# Mutating a helical minibinder against Shewanella gamma-glutamylcyclotransferase

A bulky tryptophan, set in a helix right after a methionine, is the most distinctive residue of this site on Shewanella gamma-glutamylcyclotransferase. An 81-residue minibinder was mutated against it, with each round built on and compared with the best version so far, the working design. All structures and binding effects here come from computation, and none should be taken as a laboratory result.

Target sequence: MTKKQGWKLTRNKLISRTLPEWLQERVDLGELNLLDEETRQTLLTQTLSSYLKGKPLWVFAYGSLMWNPTFHFSHVEPCTLEGYHRQFCIRDIIARGTSAIPALMLGVEEGGQCQGLGYEIPAAEVNNELELLWNREMLTGVYIPTWVEIITSANETVPALTFTMNKAHANYLPGLSLEQVSQSIAAASGPLGRNSDYLLKLVDCLDELGVNDVAMSHLKQVLLS

Starting binder: GEEAFEIIEEYFKDGLSEEDVKRLIKFFEENGLSLDELMKALFKYYKKDADDEEEEEKFNRAILKVVRVYQKLRAYRKKKR

Folding the sequences together gives this model.
């Protein structure tokens, strides 16, 4: 039984805009619907219309952007997003799972707080770097680009861009128990690797930052037991 | 300056231990360099090697360690005021 080497998402692959063959195959088979280019560009334009031109732009990361941002930034620090908490609430049949054994990926749900990273993108680079971010995050429409307020390490509140849940999307799965999440994470694998590796990378990042996310730590403990 | 970038590049070239990060921050303090200058030099190093997937992953991990150590340094400075 031979396992494929995991496909890695890099900055250069986002610049090329070339979809991997394994993703294009799912589109061709009708298993995945992509947002059309016009819709993605409209959302980008709308997002930028709310941004104060000439100022740096903050991006708040709570998932894979924490360990693999791919965009350029001039500053990064731990930040807190009030009013949302981190949750495995996205069905993924593409990157870390399959149609037969779906994976779960991170989003945020309303309520509580989320400790993550704030990245500051220099004003001169905002347009280019957000285009790359769209190529990555706005592919399927499961996320909604959302302006939020985050609390910096200096206890200052700044506006930031993050990605919240499109609750109408077929791959949005609310209400999963920690047991259901742990079972799916333990079982699923795809071209980007095992779903369990995704959780382990998240927990490693949280540990490096000294962040205690009880639910994520519990999931890791269940996975390794 | 340009000399600061060369020093930072040397420290990050071989991968980073937590001790390496502490030494770098101490060096910046002793030479009057700010965290912003450290972060700028770190990002310049990152862009320099962006085409190498293995180096990109190493650099992303190093960033997290630098952030953690800098948080501790910032808290220490706040106490001394």
């Amino acid at each position: 039984m031979t396992k494929k080497q995991g496909w890695k998402l890099t900055r250069n692959k986002l610049i090329s805009r070339t979809l991997p063959e394994w993703l294009q195959e799912r589109v061709d088979l009708g298993e995945l619907n992509l947002l059309d280019e016009e819709t993605r560009q409209t959302l980008l334009t709308q997002t930028l219309s709310s941004y104060l031109k000439g100022k740096p732009l903050w991006v708040f990361a709570y998932g894979s952007l924490m360990w693999n941002p791919t965009f350029h930034f001039s500053h990064v620090e731990p930040c807190t997003l009030e009013g949302y908490h981190r949750q495995f609430c996205i069905r993924d049949i593409i990157a870390r799972g399959t149609s037969a054994i779906p994976a779960l990926m991170l989003g945020v749900e309303e309520g509580g707080q989320c400790q993550g990273l704030g990245y500051e993108i220099p004003a001169a680079e905002v347009n280019n770097e957000l285009e790359l971010l769209w190529n990555r995050e706005m592919l399927t429409g499961v996320y909604i680009p959302t302006w939020v307020e985050i609390i910096t390490s200096a206890n200052e509140t700044v506006p930031a861009l993050t990605f919240t849940m499109n609750k109408a999307h077929a791959n949005y799965l609310p209400g999963l128990s920690l047991e259901q999440v742990s079972q799916s994470i333990a079982a699923a694998s795809g071209p980007l690797g095992r779903n369990s590796d995704y959780l382990l990378k998240l927990v490693d990042c949280l540990d490096e930052l000294g962040v205690n996310d009880v639910a994520m730590s519990h999931l890791k403990q269940v996975l390794l037991s | 300056g340009e000399e600061a970038f060369e020093i930072i590049e040397e420290y990050f070239k071989d991968g980073l231990s937590e001790e390496d990060v502490k030494r770098l921050i101490k060096f910046f303090e002793e030479n009057g360099l700010s965290l912003d200058e450290l972060m700028k030099a770190l990002f310049k190093y990152y862009k320099k090697d962006a085409d190498d997937e293995e180096e990109e992953e190493k650099f992303n991990r190093a960033i997290l360690k630098v952030v953690r150590v800098y948080q501790k340094l910032r808290a220490y400075r706040k106490k001394k005021r």

The starting binder engaged the target mainly through helices 3 and 4. On helix 3, F43 and K47 lay against target F73 and H72. On helix 4, N60 met that tryptophan, W67, while L64 and V67 covered a patch around target L209 and P78.

## Round 1: K47->Q/R61->W/L64->Q

These three mutations were predicted to weaken binding. Binder K47 had rested on target H72, L64 had sat against C205, E208 and L209, and R61 had no stable partner. The mutant could not be placed reliably, so its contacts are unknown. Putting a polar amide where leucine covered a partly hydrophobic patch is one plausible cost.

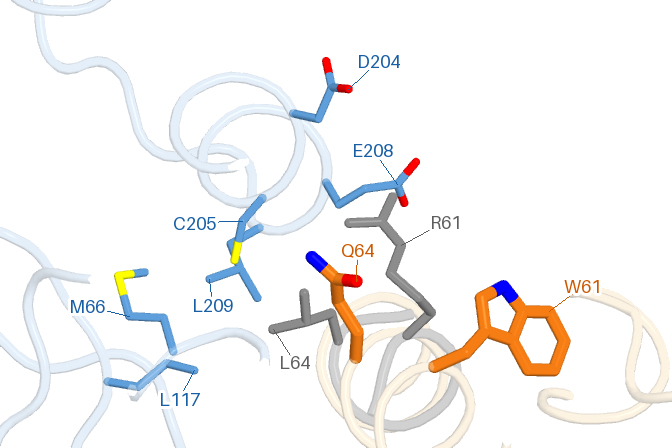
L64->Q and R61->W near target C205, E208 and L209, with old side chains in gray, new ones in orange and target residues in blue. In every panel, a dashed line is a polar contact in that particular model; a bond that most other predictions lack is treated as absent in the text.

## Round 2: N60->Q

The model predicted stronger binding for N60->Q, which became the working design. Asparagine had only touched target W67. Glutamine kept that contact, added P69, and hydrogen-bonded to Y119 and the backbone of M66. Its extra methylene probably brought the amide within reach of both partners.

Nearby, binder E53 gave up a salt bridge with target K13 for contacts with K8 and the L9 backbone, and E57 switched its salt bridge from K8 to K201.

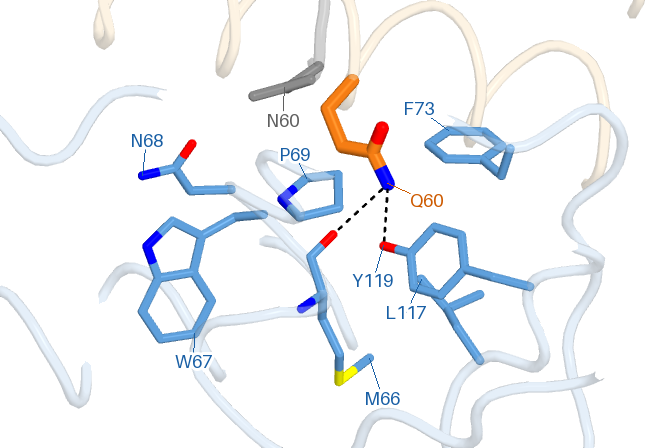
N60->Q among target M66, W67, P69 and Y119.

## Round 3: K47->M/E53->Q/R61->E/R74->Y

Predicted binding weakened sharply with this set, and no trustworthy pose emerged. In the working design, binder K47 formed a salt bridge with target E125 and R61 another with D204. E53 hydrogen-bonded to N68 and the L9 backbone, while R74 only grazed S153 and A154. Losing both bridges and putting an acid beside D204 could explain the drop, though no mutation was isolated.

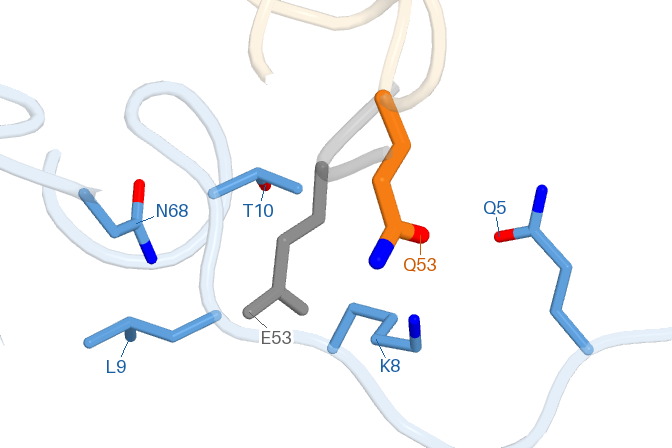
E53->Q near target K8, L9, T10 and N68.

## Round 4: F43->Y/E53->F/Q60->V/R61->S

This combination was also predicted to weaken binding greatly. It left no dependable pose, so only the earlier contacts can guide us. Valine cannot make the side-chain hydrogen bonds of binder Q60, phenylalanine lacks the carboxylate of E53, and serine cannot replace R61's salt bridge to target D204. The effect of adding a hydroxyl to F43, beside target F73, was impossible to separate out.

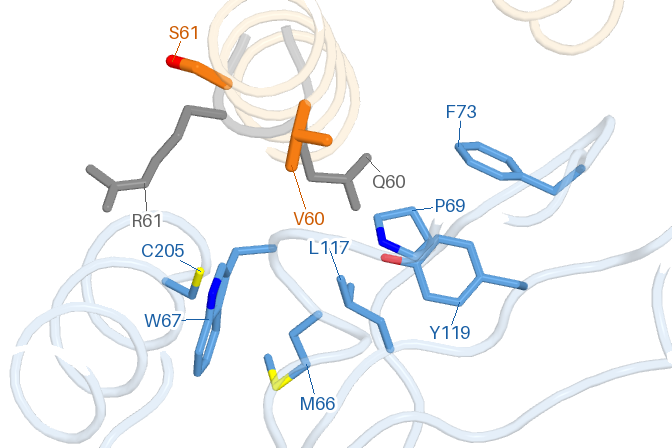
Q60->V and R61->S with target M66, W67, P69 and Y119.

## Round 5: F43->T/K47->L/Q60->Y/R74->F

Weaker binding was predicted here, and the binder's placement was uncertain. Threonine shrank the side chain facing target F73, leucine removed the charge facing E125, and phenylalanine replaced the peripheral R74. Tyrosine at binder position 60 can hydrogen-bond, but its rigid ring may not suit the spacing of partners that glutamine had reached.

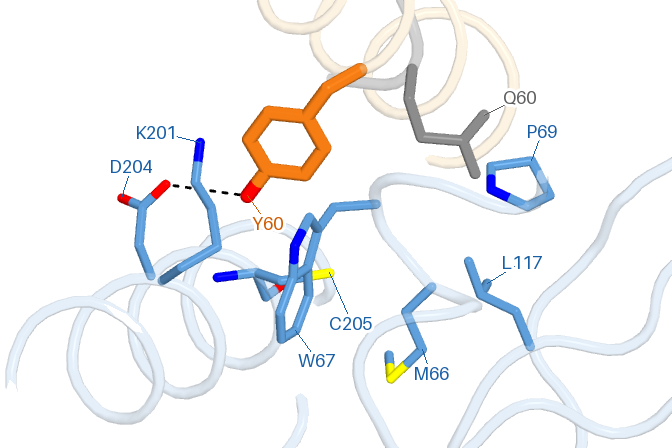
Q60->Y beside target M66, W67 and P69.

## Round 6: K47->R

Swapping lysine for arginine left predicted binding essentially unchanged, and the mutation was not kept. Arginine still lay against target H72 and gained a hydrogen bond to it, but the E125 salt bridge disappeared. Binder D52 also paired with target K8. The gains and the loss may simply have cancelled.

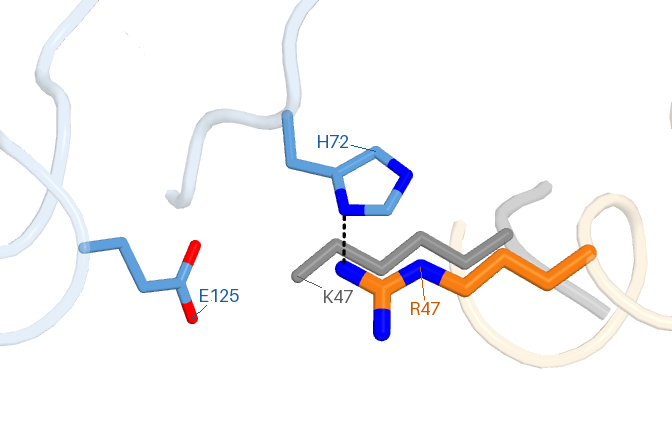
K47->R with target H72 and E125.

## Round 7: E53->N/K65->S/R68->Y

A large weakening of binding was predicted for this trio, which gave no reliable complex. Binder R68 had lain across target E208 and L209 and hydrogen-bonded to the backbone of D207 and E208, while K65 rested on E208. Removing two positive charges from this acidic helix end probably hurt. The shorter asparagine at 53 may also have fallen short of L9 and N68.

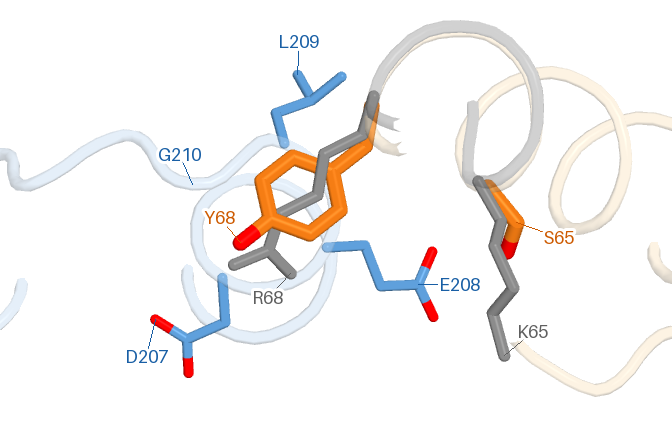
R68->Y and K65->S near target D207, E208 and L209.

## Round 8: L35->F/D36->R/K47->R

Together these helix 3 mutations were predicted to strengthen binding, and all three entered the working design. Binder L35 had no lasting contact and D36 only brushed target H75. Both F35 and R36 now lay against H75, and R36 formed a salt bridge with E120, turning a like charge into a complementary one. R47 stayed on H72 and hydrogen-bonded to the F73 backbone instead of pairing with E125.

Since K47->R alone had been neutral, the gain probably involved position 35, position 36 or both.

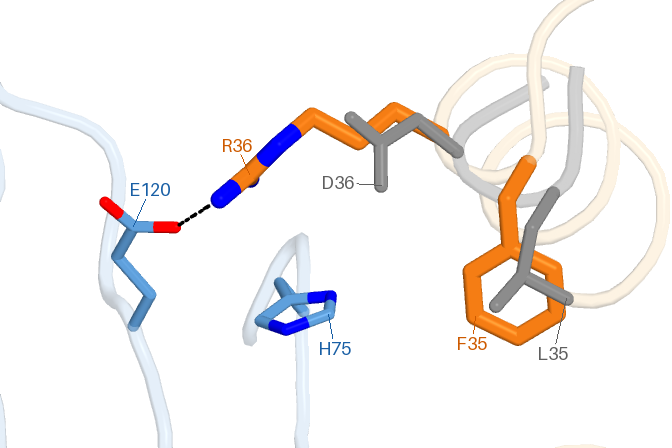
D36->R and L35->F with target H75 and E120.

## Round 9: R47->T/E56->A/Q60->K/R61->F

The prediction for these four was much weaker binding, without a credible pose. Threonine is probably too short to reproduce binder R47's contacts with target H72 and F73. Lysine has the reach of Q60, but it cannot accept a hydrogen bond and brings a charge against W67 and P69. E56 and R61 had only marginal contacts at this stage, making them less obvious suspects.

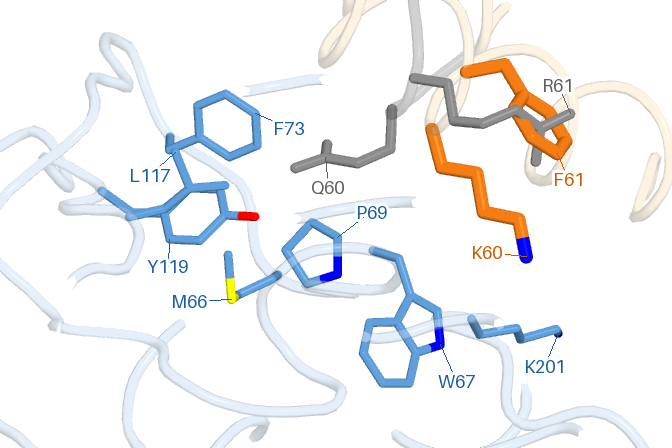
Q60->K and R61->F near target M66, W67, Y119 and K201.

## Round 10: E53->I/Q60->W/I63->L

These hydrophobic replacements were predicted to weaken binding severely. Again the pose was unresolved. Isoleucine removed the polar group with which binder E53 engaged target L9 and N68, and tryptophan put a large ring where Q60's slim amide had fitted. I63->L was a milder change at a residue that only skimmed V76.

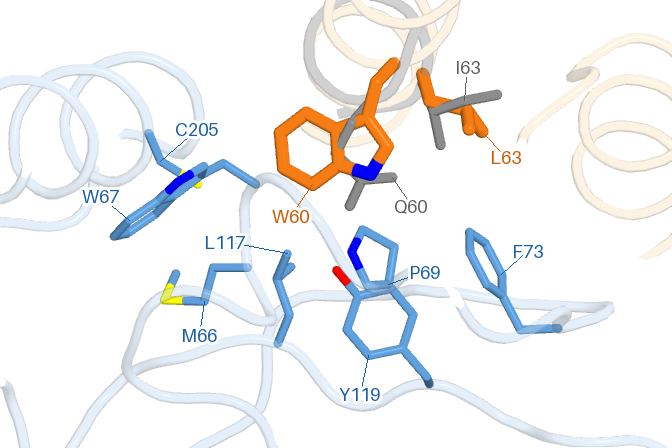
Q60->W and I63->L near target W67, P69, F73 and Y119.

## Round 11: R36->E/D52->N/L64->V

Binding was predicted to weaken greatly, and the binder shifted on the target. E36 lost arginine's contacts with target H75 and E120, and N52 lost a faint touch on T10. Whereas L64 had met L117 and L209, V64 sat against P69, F73 and Y119.

The new pose gave binder E56 and Q60 hydrogen bonds to target H72 and the F71 backbone. However, it broke R47's bond to F73 and brought binder E18 close to the like-charged target E208. The charge reversal and the shorter hydrophobic side chain could each have unsettled the original fit.

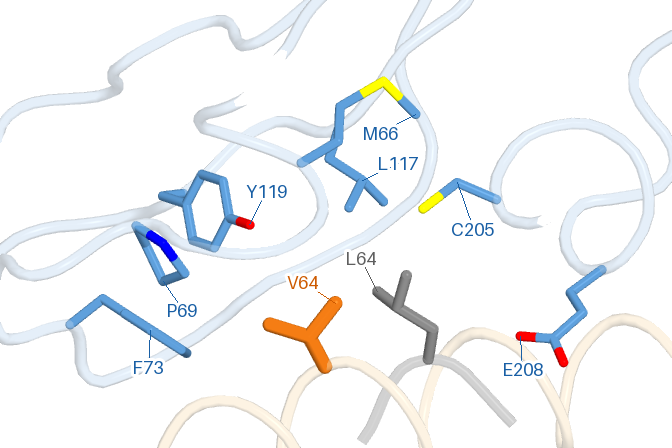
L64->V with target P69, F73, L117 and Y119.

## Round 12: F43->W/D51->E/R68->E

This round brought a steep predicted weakening of binding and no convincing placement. Binder F43 had lain against target F73 and S74, D51 against N12, and R68 against L209. Tryptophan may have crowded the first spot, and glutamate lengthened the loop side chain at the second. An acid at 68 would probably be repelled by nearby target E208.

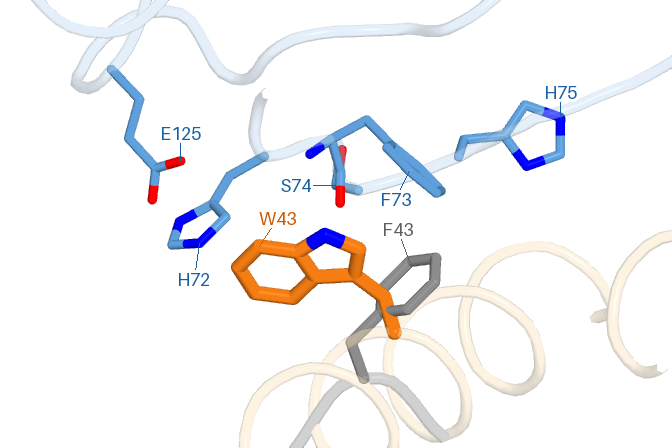
F43->W beside target H72, F73 and S74.

## Round 13: K65->R

K65->R made no appreciable difference to predicted binding, so lysine stayed. Arginine turned a glancing contact with target E208 into a salt bridge, and binder R61 paired with D204, while F35 came off H75. Extra salt bridges need not help, perhaps because water competes well for charged groups at a protein surface.

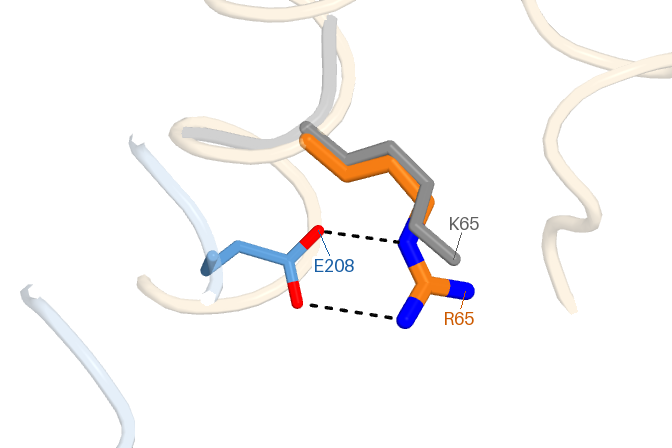
K65->R next to target E208.

## Round 14: M39->Q/F43->N/Y46->R/A50->D

This polar set was predicted to strengthen binding and was carried forward whole. Binder M39 had hardly reached target S74 and V76, whereas Q39 lay against H75 and V76 and hydrogen-bonded to H75 and the V76 backbone. N43 retained phenylalanine's contact with F73 and added a hydrogen bond to its backbone.

R46 and D50, replacing residues without stable contacts, made only light ones, R46 with P69 and F73 and D50 with T10, R11 and H72. F35 lost its contact with H75. The two amides are the likeliest contributors, since they can satisfy backbone groups that hydrophobic side chains cannot, but neither was tested alone.

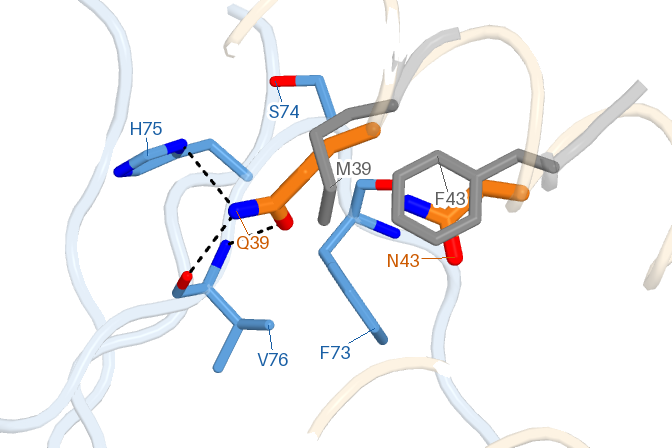
M39->Q and F43->N along target F73, S74, H75 and V76.

## Round 15: K22->R

Predicted binding held level with K22->R, which was not adopted. Neither side chain at this helix 2 position made a sustained contact with the target. Binder E57 lost some packing against target K201, with no evident consequence.

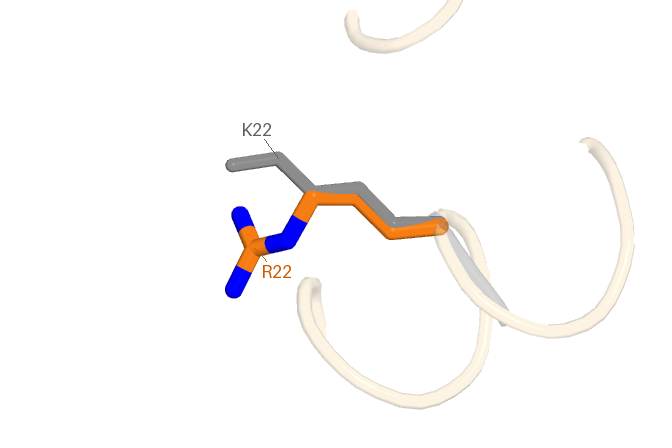
K22->R, with no target residue close enough to be drawn.

## Round 16: K40->I

For K40->I, the model predicted about the same binding, and lysine was retained. Isoleucine settled against target S74, which lysine had only brushed. A small polar serine probably offers little hydrophobic surface to bury.

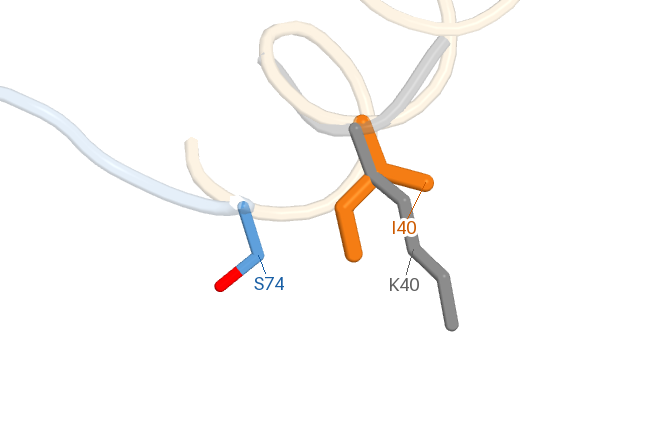
K40->I beside target S74.

## The final design

The best design was the one from round 14, carrying L35->F/D36->R/M39->Q/F43->N/Y46->R/K47->R/A50->D/N60->Q. It was predicted to bind far more strongly than the starting binder, and its interface was modelled with confidence.

Final binder: GEEAFEIIEEYFKDGLSEEDVKRLIKFFEENGLSFRELQKALNKYRRKDDDDEEEEEKFQRAILKVVRVYQKLRAYRKKKR

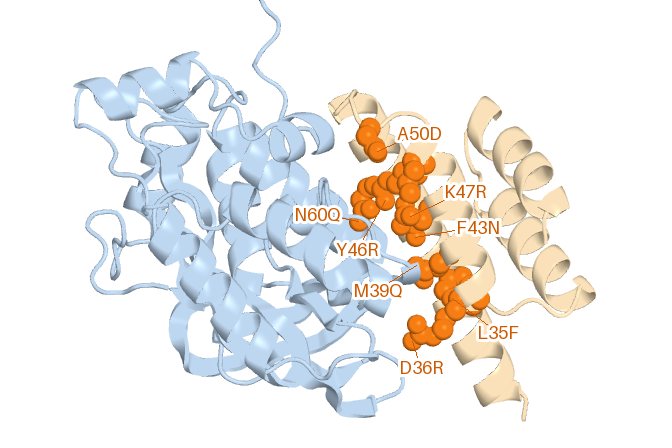
The final complex, with the target in pale blue, the binder in pale orange and side chains that differ from the start as orange spheres.

## What this target wants from a binder

The predictions most clearly favor glutamine at binder position 60, lying on target W67 and P69 while hydrogen-bonding to M66 and Y119. It beat asparagine directly. Valine, tyrosine, lysine and tryptophan appeared only in combinations predicted to weaken binding.

Along helix 3, they favor polar side chains matched to target residues 72 to 76: amides at 39 and 43, arginine or lysine at 47, and arginine at 36 to meet H75 and E120. Along helix 4, the favored design keeps E53 for L9 and N68, acids at 54 and 57 for K8 and K201, L64 on L117 and L209, and V67 and Q71 on P78. Basic residues at 61, 65 and 68 face the acidic stretch around target E208.

The predictions argue against acids at 36, 61 or 68, a smaller or polar residue at 64, and loss of the carboxylate at 53, although all of these warnings come from combined mutations. Single changes at 22, 40 and 65 brought no predicted benefit, even when they added a contact.